# Shaping a minibinder against the tail terminator

The starting design is a helical minibinder of 92 residues that rests its first and fifth helices on the strands of its target, the tail terminator protein.

Target: MTLNKRIIEALESLGLPVVPWMDTQQYERCLIFNYSALPTGHADDTPAFELYLVQVHYICPSGYNSLTERKAVKRALFQAGFSWPEETPANDSAQKNRGNKQHYVFECQWLEGTDDGADEC

Starting design: PRLTREEIIEFYRLVNRFYFSRFLGVEPSAAEFERFIEELPRRVAERFGDKAPLFGVGEFDFDRYREEGYSNHEIFQLYMQHQLRNAARYLQ

Predicted starting complex, target first:
Amino acid sequence: MTLNKRIIEALESLGLPVVPWMDTQQYERCLIFNYSALPTGHADDTPAFELYLVQVHYICPSGYNSLTERKAVKRALFQAGFSWPEETPANDSAQKNRGNKQHYVFECQWLEGTDDGADEC
Amino acid sequence: PRLTREEIIEFYRLVNRFYFSRFLGVEPSAAEFERFIEELPRRVAERFGDKAPLFGVGEFDFDRYREEGYSNHEIFQLYMQHQLRNAARYLQ
């Protein structure tokens, strides 16, 4: 199973659009994710793992009561096997065309063994 | 020179937050992307001081990928992966 699919399946129970990388549809309330791999070493000189650094961006209207959904995002990622997400409010200064929106960033990690890549696209 | 895992994670967080806070819903124009690239060394230096060169911010060939037909968003993804691989060479 790809990491894209793992993230989408983890978050789909929240009932929000979950999109990779960039929200070109300009949804009012959504989750947008990205990730990058950091190779990490172990007992031999060859890395046995890749550490995926994951960001999930949560957007909702300024008047929306976001607390329950923000808690649900963290729990859903953790239940799917991601590390406990760190939540940070984001600075909106550069994204003014989205209006008065809330923006939170959830940052977590996924550790994957190097032999798993043979089974995935 | 050496980097901790936590410093590499913070570099990823800094640069990704910088990019996606600006371009989350709209892919950057060529001019916007060039400005973003020009701002990166200053942002990284403000956070990492003397360690900033270990992230190799000026070593990625953005023009090559543009000539190969990649979008600026795809080029940013390739850039981030490249920088993390470079930083891993200095991991303690």

From helix 1, the binder's Tyr12 and Asn16 hydrogen-bond to target Asn34, while its Arg13 and Arg17 pair with target glutamates. Binder Leu24, in the following loop, lies against target Ile59 and His103. Helix 5 reaches target Trp21, Met22, Ser36 and Leu53.

Nothing here is measured: the structures are computed, and every outcome comes from comparing predicted interfaces. Each variant is built on the best design so far and judged against it.

## Helix 5 and the loop after helix 1

What do Q77N and L84F do together in helix 5?

Result: Predicted binding is reduced. The shorter Asn77 only grazes target Trp21, which Gln77 lay against, and Phe84 trades target Leu53 for Pro39. Binder Tyr12 also loses its packing on target Gln55. Either replacement could be responsible.

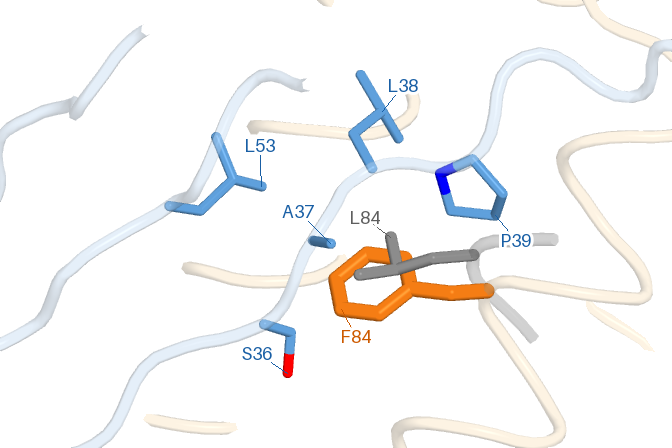
L84F near target Ser36, Pro39 and Leu53, with the old side chain gray, the new one orange and target residues blue. Here and below, any dashes link polar atoms that lie close in one sampled model; the discussion ignores those that don't recur across predictions.

How does the loop take L24Y?

Result: The variant ranks worse. Tyr24 keeps target Ile59 and adds Ile32 and a backbone hydrogen bond with Asp23, but gives up His103. A flat ring may fit this site less well than a branched aliphatic side chain.

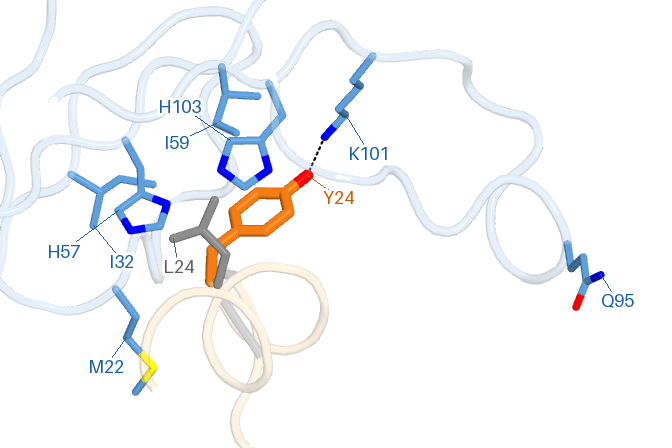
L24Y among target Ile32, Ile59 and His103.

What happens with Q81M in helix 5?

Result: Predicted affinity decreases sharply, and the model finds no reliable placement for the binder. Gln81 only brushes target Ser36, so its contacts do not explain so large an effect.

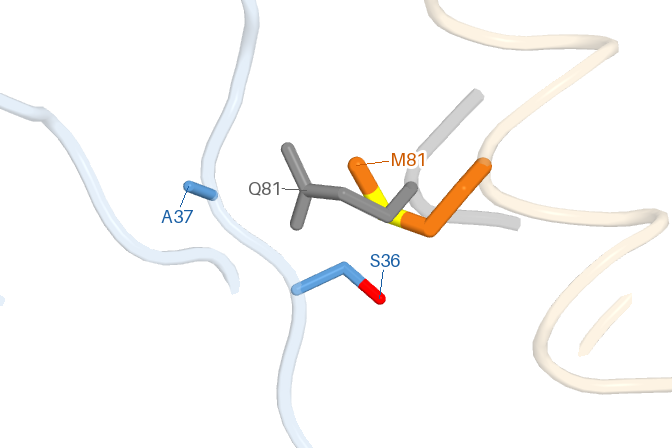
Q81M beside target Ser36 and Ala37.

How does helix 5 respond to Q77W with L84Q?

Result: This pair scores below the starting design. Trp77 still lies on target Trp21. Gln84 hydrogen-bonds to the backbone of target Ala37 but gives up leucine's packing on Ser36 and Leu53, possibly a poor exchange, though the replacements cannot be separated.

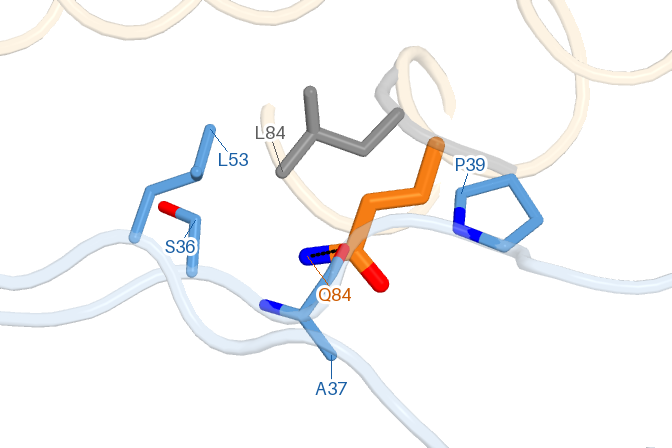
L84Q with target Ser36, Ala37 and Leu53.

## Helix 1 and its surroundings

What comes of R13H and S21L, both in helix 1?

Result: The variant is predicted to bind more weakly, and the binder shifts position. His13 hydrogen-bonds to target Gln55, but arginine's salt bridges to Glu86 and Glu107 disappear, plausibly because histidine is shorter and mostly uncharged. Leu21 finds no lasting contact where serine had only faint ones.

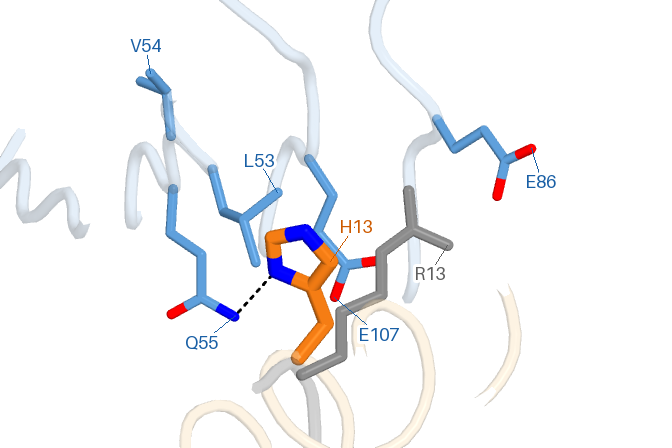
R13H near target Gln55, Glu86 and Glu107.

And R17Q in helix 1, with E27S in the loop?

Result: Predicted binding is greatly reduced, with no dependable docking. Arg17 had a hydrogen bond to target Thr88 and a salt bridge to Glu107, whereas Glu27 hardly met the target. The lost positive charge is the likelier cause, but it is not tested alone.

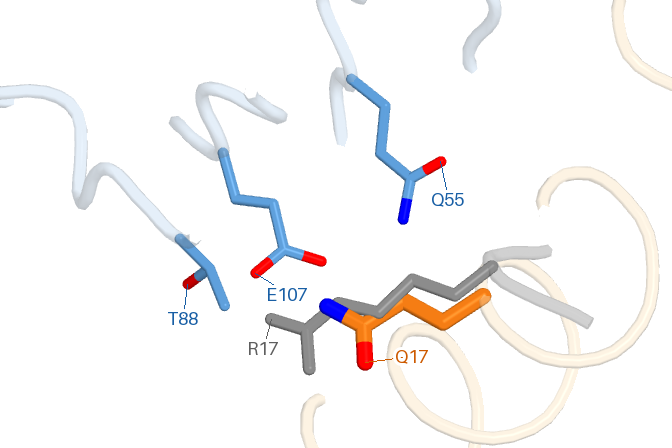
R17Q beside target Thr88 and Glu107.

How does helix 1 fare with N16L and F20W?

Result: The variant ranks far worse, and its position is uncertain. Leucine cannot repeat the hydrogen bond from Asn16 to target Asn34. Tryptophan adds bulk where Phe20 already meets target Trp21, Asn34 and His57, so crowding is one possible explanation.

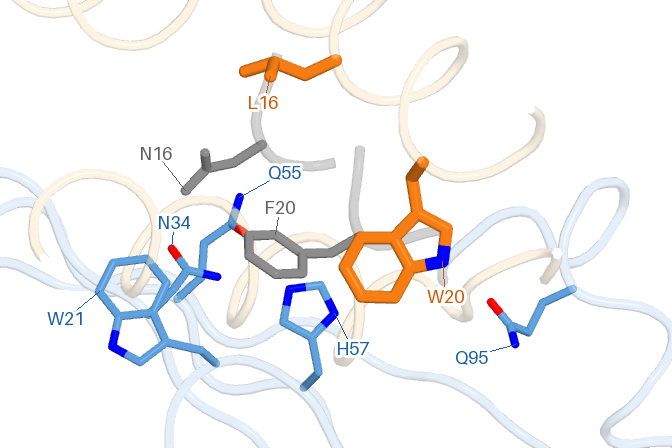
N16L and F20W laid onto the earlier design's pose, near target Trp21, Asn34, Gln55 and His57.

## The loop and the flanking helices

What follows from L24F in the loop and M80L in helix 5?

Result: Predicted affinity decreases steeply, and no convincing complex forms. Phenylalanine puts another ring where Leu24 met target Ile59 and His103. Met80 had only a marginal contact with target Ser36, but its replacement may contribute.

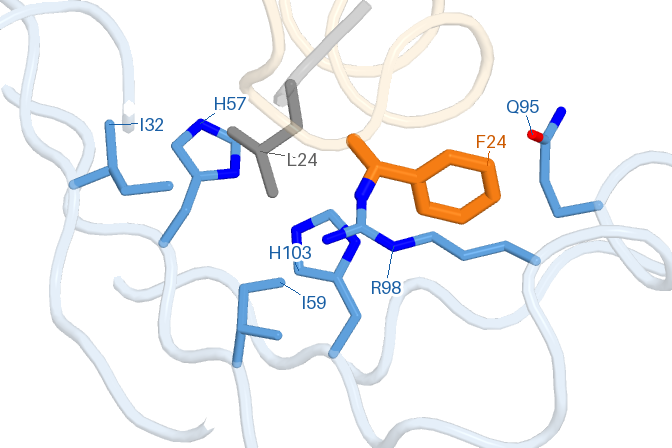
L24F among target Ile32, Ile59 and His103.

What about F23Q in helix 1 with L84E in helix 5?

Result: This variant scores far below the starting design and has no trustworthy placement. Glu84 brings a charge where leucine covered target Ser36 and Leu53. Phe23 had no lasting target contact, though it might support the binder's own fold.

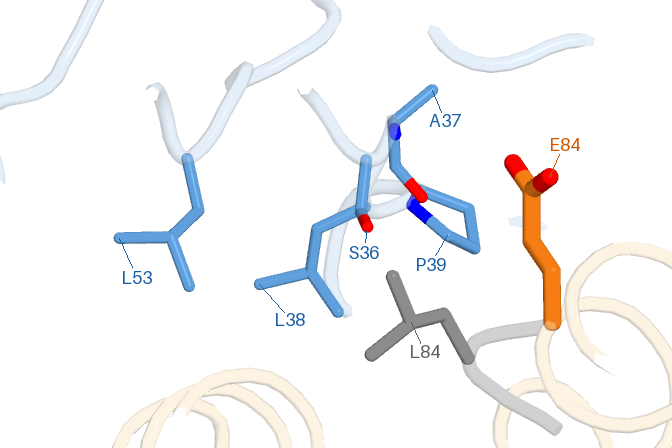
L84E near target Ser36 and Leu53.

Does M80F alter anything in helix 5?

Result: Predicted binding is essentially unchanged, so Met80 stays. Its faint contact with target Ser36 disappears with phenylalanine, suggesting that this contact contributes little.

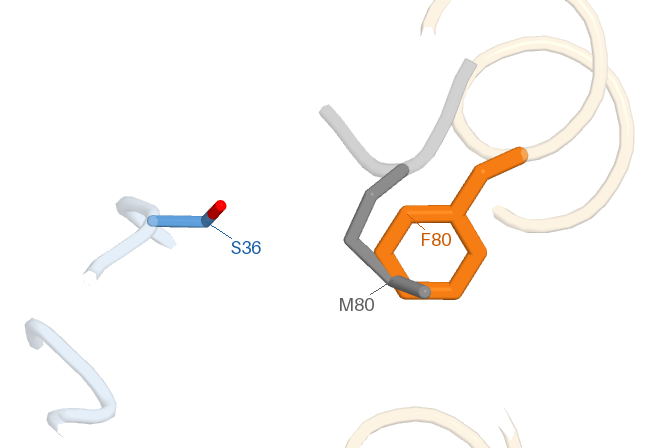
M80F beside target Ser36.

What is the effect of I8D in helix 1 and E27H in the loop?

Result: The variant ranks about level and is not kept. Asp8 lies on target Leu38 as isoleucine did, and His27 settles closer to target Met22. Binder Tyr12 and Arg22 lose packing elsewhere, so gains and losses may cancel.

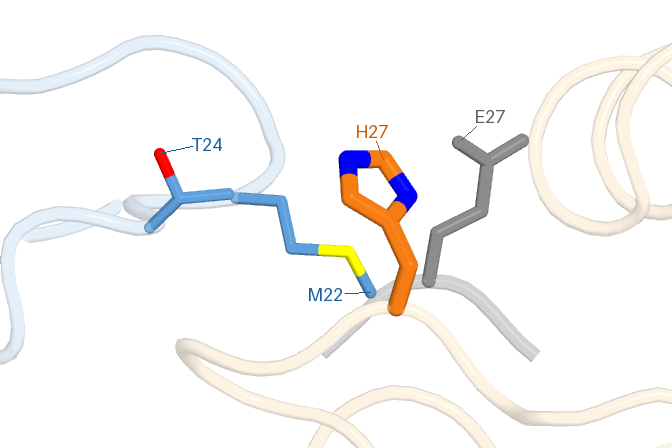
E27H with target Met22 and Thr24.

## The middle of helix 1 and the loop

What does N16A do in helix 1?

Result: Predicted binding is improved, and this becomes the best design so far. Ala16 gives up the hydrogen bond to target Asn34 and scarcely reaches Gln55. The contacts do not explain the gain, although alanine generally favors a helix.

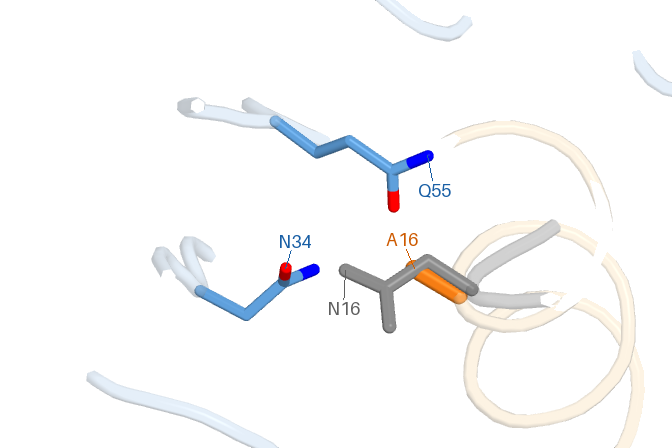
N16A facing target Asn34 and Gln55.

With Ala16 in place, how do F20A and L24I fare?

Result: The variant is predicted to bind more tightly, and both replacements are carried forward. Of phenylalanine's target partners, Ala20 keeps only Trp21, while Ile24 keeps Ile32 and His57 but leaves Ile59 and His103. Binder Ser21 gains a hydrogen bond to target Asp92, and binder Val26 reaches target Asn97. Less bulk may let this region settle differently, but neither replacement can be credited alone.

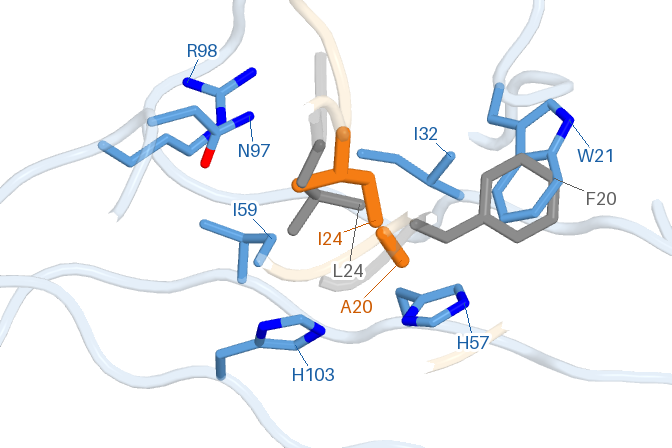
F20A and L24I near target Trp21, Ile32 and His57.

## Around target Ser36, Pro39 and Glu107

How does helix 5 take L84Y with A88L?

Result: The pair ranks much worse, and the model cannot seat the binder with confidence. Leu84 lay against target Ser36 and Ala88 against Pro39. Enlarging both may overfill the space along this strand.

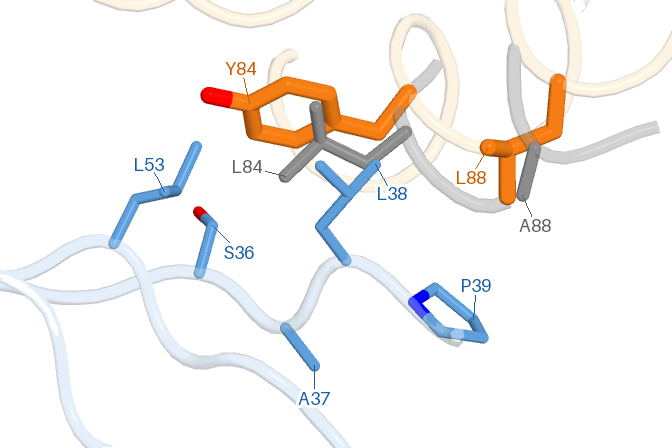
L84Y and A88L near target Ser36 and Pro39.

What happens when helix 1 carries R13K and Y19P?

Result: Predicted binding is strongly reduced. Lys13 keeps the salt bridge to target Glu86 but loses the one to Glu107. Pro19 meets target Trp21 as tyrosine did, yet proline lacks the backbone NH that a helix relies on and may distort it.

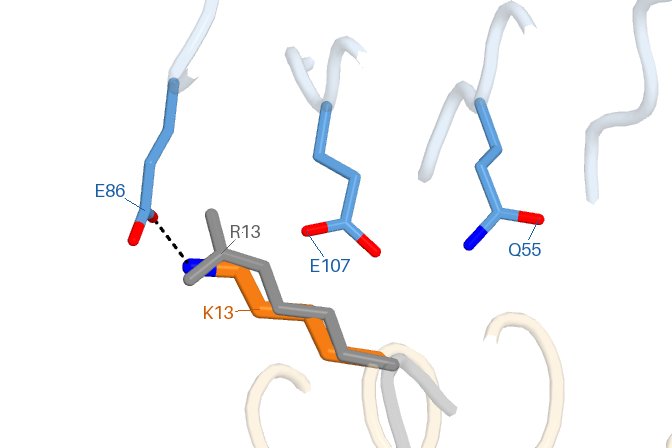
R13K with target Glu86 and Glu107.

And I8V in helix 1, with L84K in helix 5?

Result: The variant is predicted to bind far more weakly. Val8 moves from target Leu38 to Pro39, and Lys84 leaves Ser36 for Ala37 and Pro39. Binder Tyr12 and Gln81 lose hydrogen bonds to the target's backbone, suggesting a disturbed fit along the strands.

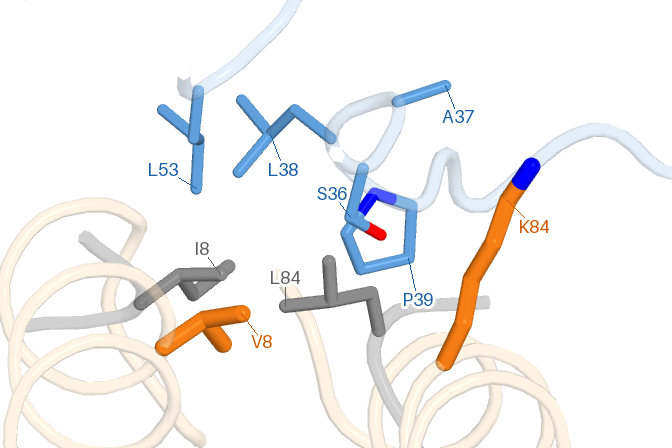
I8V and L84K near target Ser36, Leu38 and Pro39.

## Along helix 1 and into the loop

What does R5L do at the start of helix 1?

Result: Predicted affinity increases, and Leu5 joins the best design so far. Arginine only skimmed target Leu38 and Leu51, whereas leucine rests on Leu51, probably a better match for this nonpolar patch. Farther away, binder Ile24 gains packing on target Trp21 and His103.

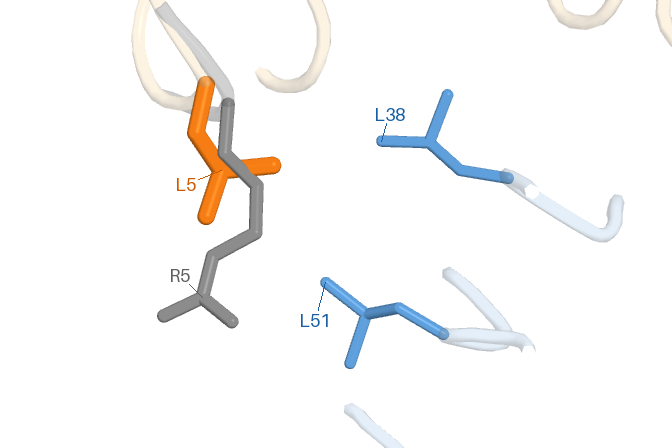
R5L beside target Leu38 and Leu51.

How does the loop now respond to I24F?

Result: The variant scores far below the best design so far. Phe24 keeps target Ile59 and His103 but abandons Trp21, Ile32 and His57 for Gln95, Arg98 and Lys101. Binder Gly25 loses its backbone hydrogen bond with target Thr24. The ring apparently cannot occupy isoleucine's niche, consistent with the earlier aromatic replacements.

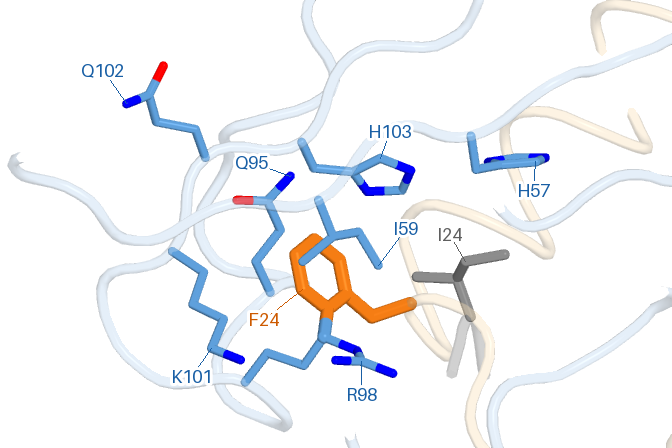
I24F among target His57, Ile59, Arg98 and His103.

What comes of A16N in helix 1 with Q83L in helix 5?

Result: Predicted binding is improved, and both are kept. The restored Asn16 lies against target Gln55, which alanine hardly reached, without regaining its hydrogen bond to Asn34. Position 83 has no lasting target contact before or after. Binder Tyr12, Ile24 and Phe76 gain contacts, but which replacement helps is unresolved.

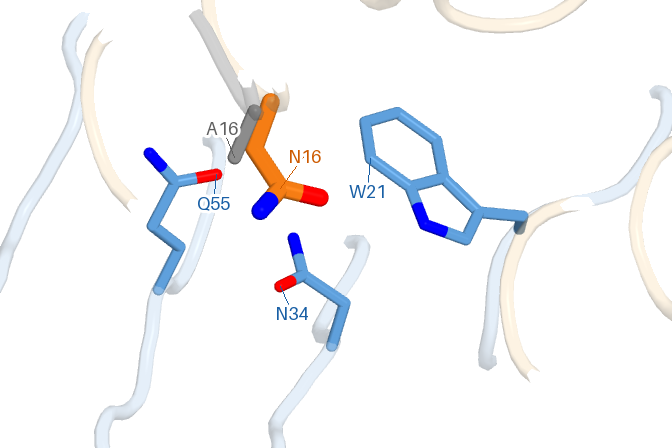
A16N with target Trp21, Asn34 and Gln55.

## What this target wants

That last variant is the best overall. It carries R5L, F20A, L24I and Q83L, ranks far better than the start, and has a confidently predicted interface.

Final design: PRLTLEEIIEFYRLVNRFYASRFIGVEPSAAEFERFIEELPRRVAERFGDKAPLFGVGEFDFDRYREEGYSNHEIFQLYMQHLLRNAARYLQ

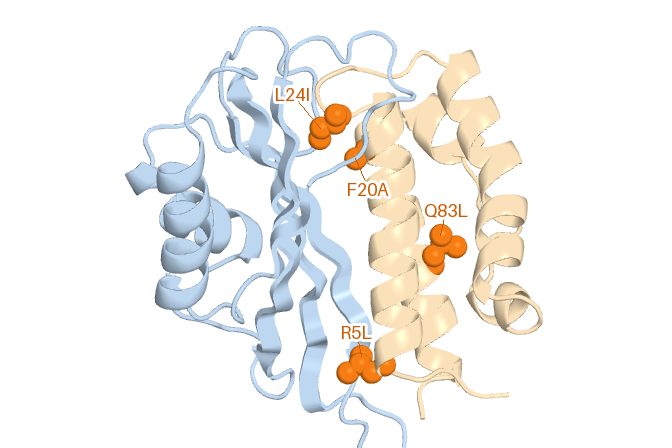
The final complex, with the target pale blue, the binder pale orange and side chains that differ from the start as orange spheres.

The predictions favor a helix 1 with nonpolar Leu5 and Ile9 against target Leu51 and Leu53, and arginines at 13 and 17 facing the acidic patch of Glu86 and Glu107. Binder Tyr12, never replaced, packs across the target's strands and hydrogen-bonds to Asn34. Position 16 accepts alanine or asparagine, depending perhaps on its neighbors.

They also favor small Ala20 paired with branched Ile24, which nestles among target Trp21, Ile32, His57, Ile59 and His103. In helix 5, they favor keeping Gln77 against target Trp21, along with Gln81, Leu84 and Ala88 by the strand and turn from Ser36 to Pro39.

The clearest things to avoid are aromatic rings at 24 and methionine at 81. Losing either arginine, adding proline to helix 1, or making position 84 aromatic, polar or charged also accompanies weaker predicted binding, though always alongside a second replacement.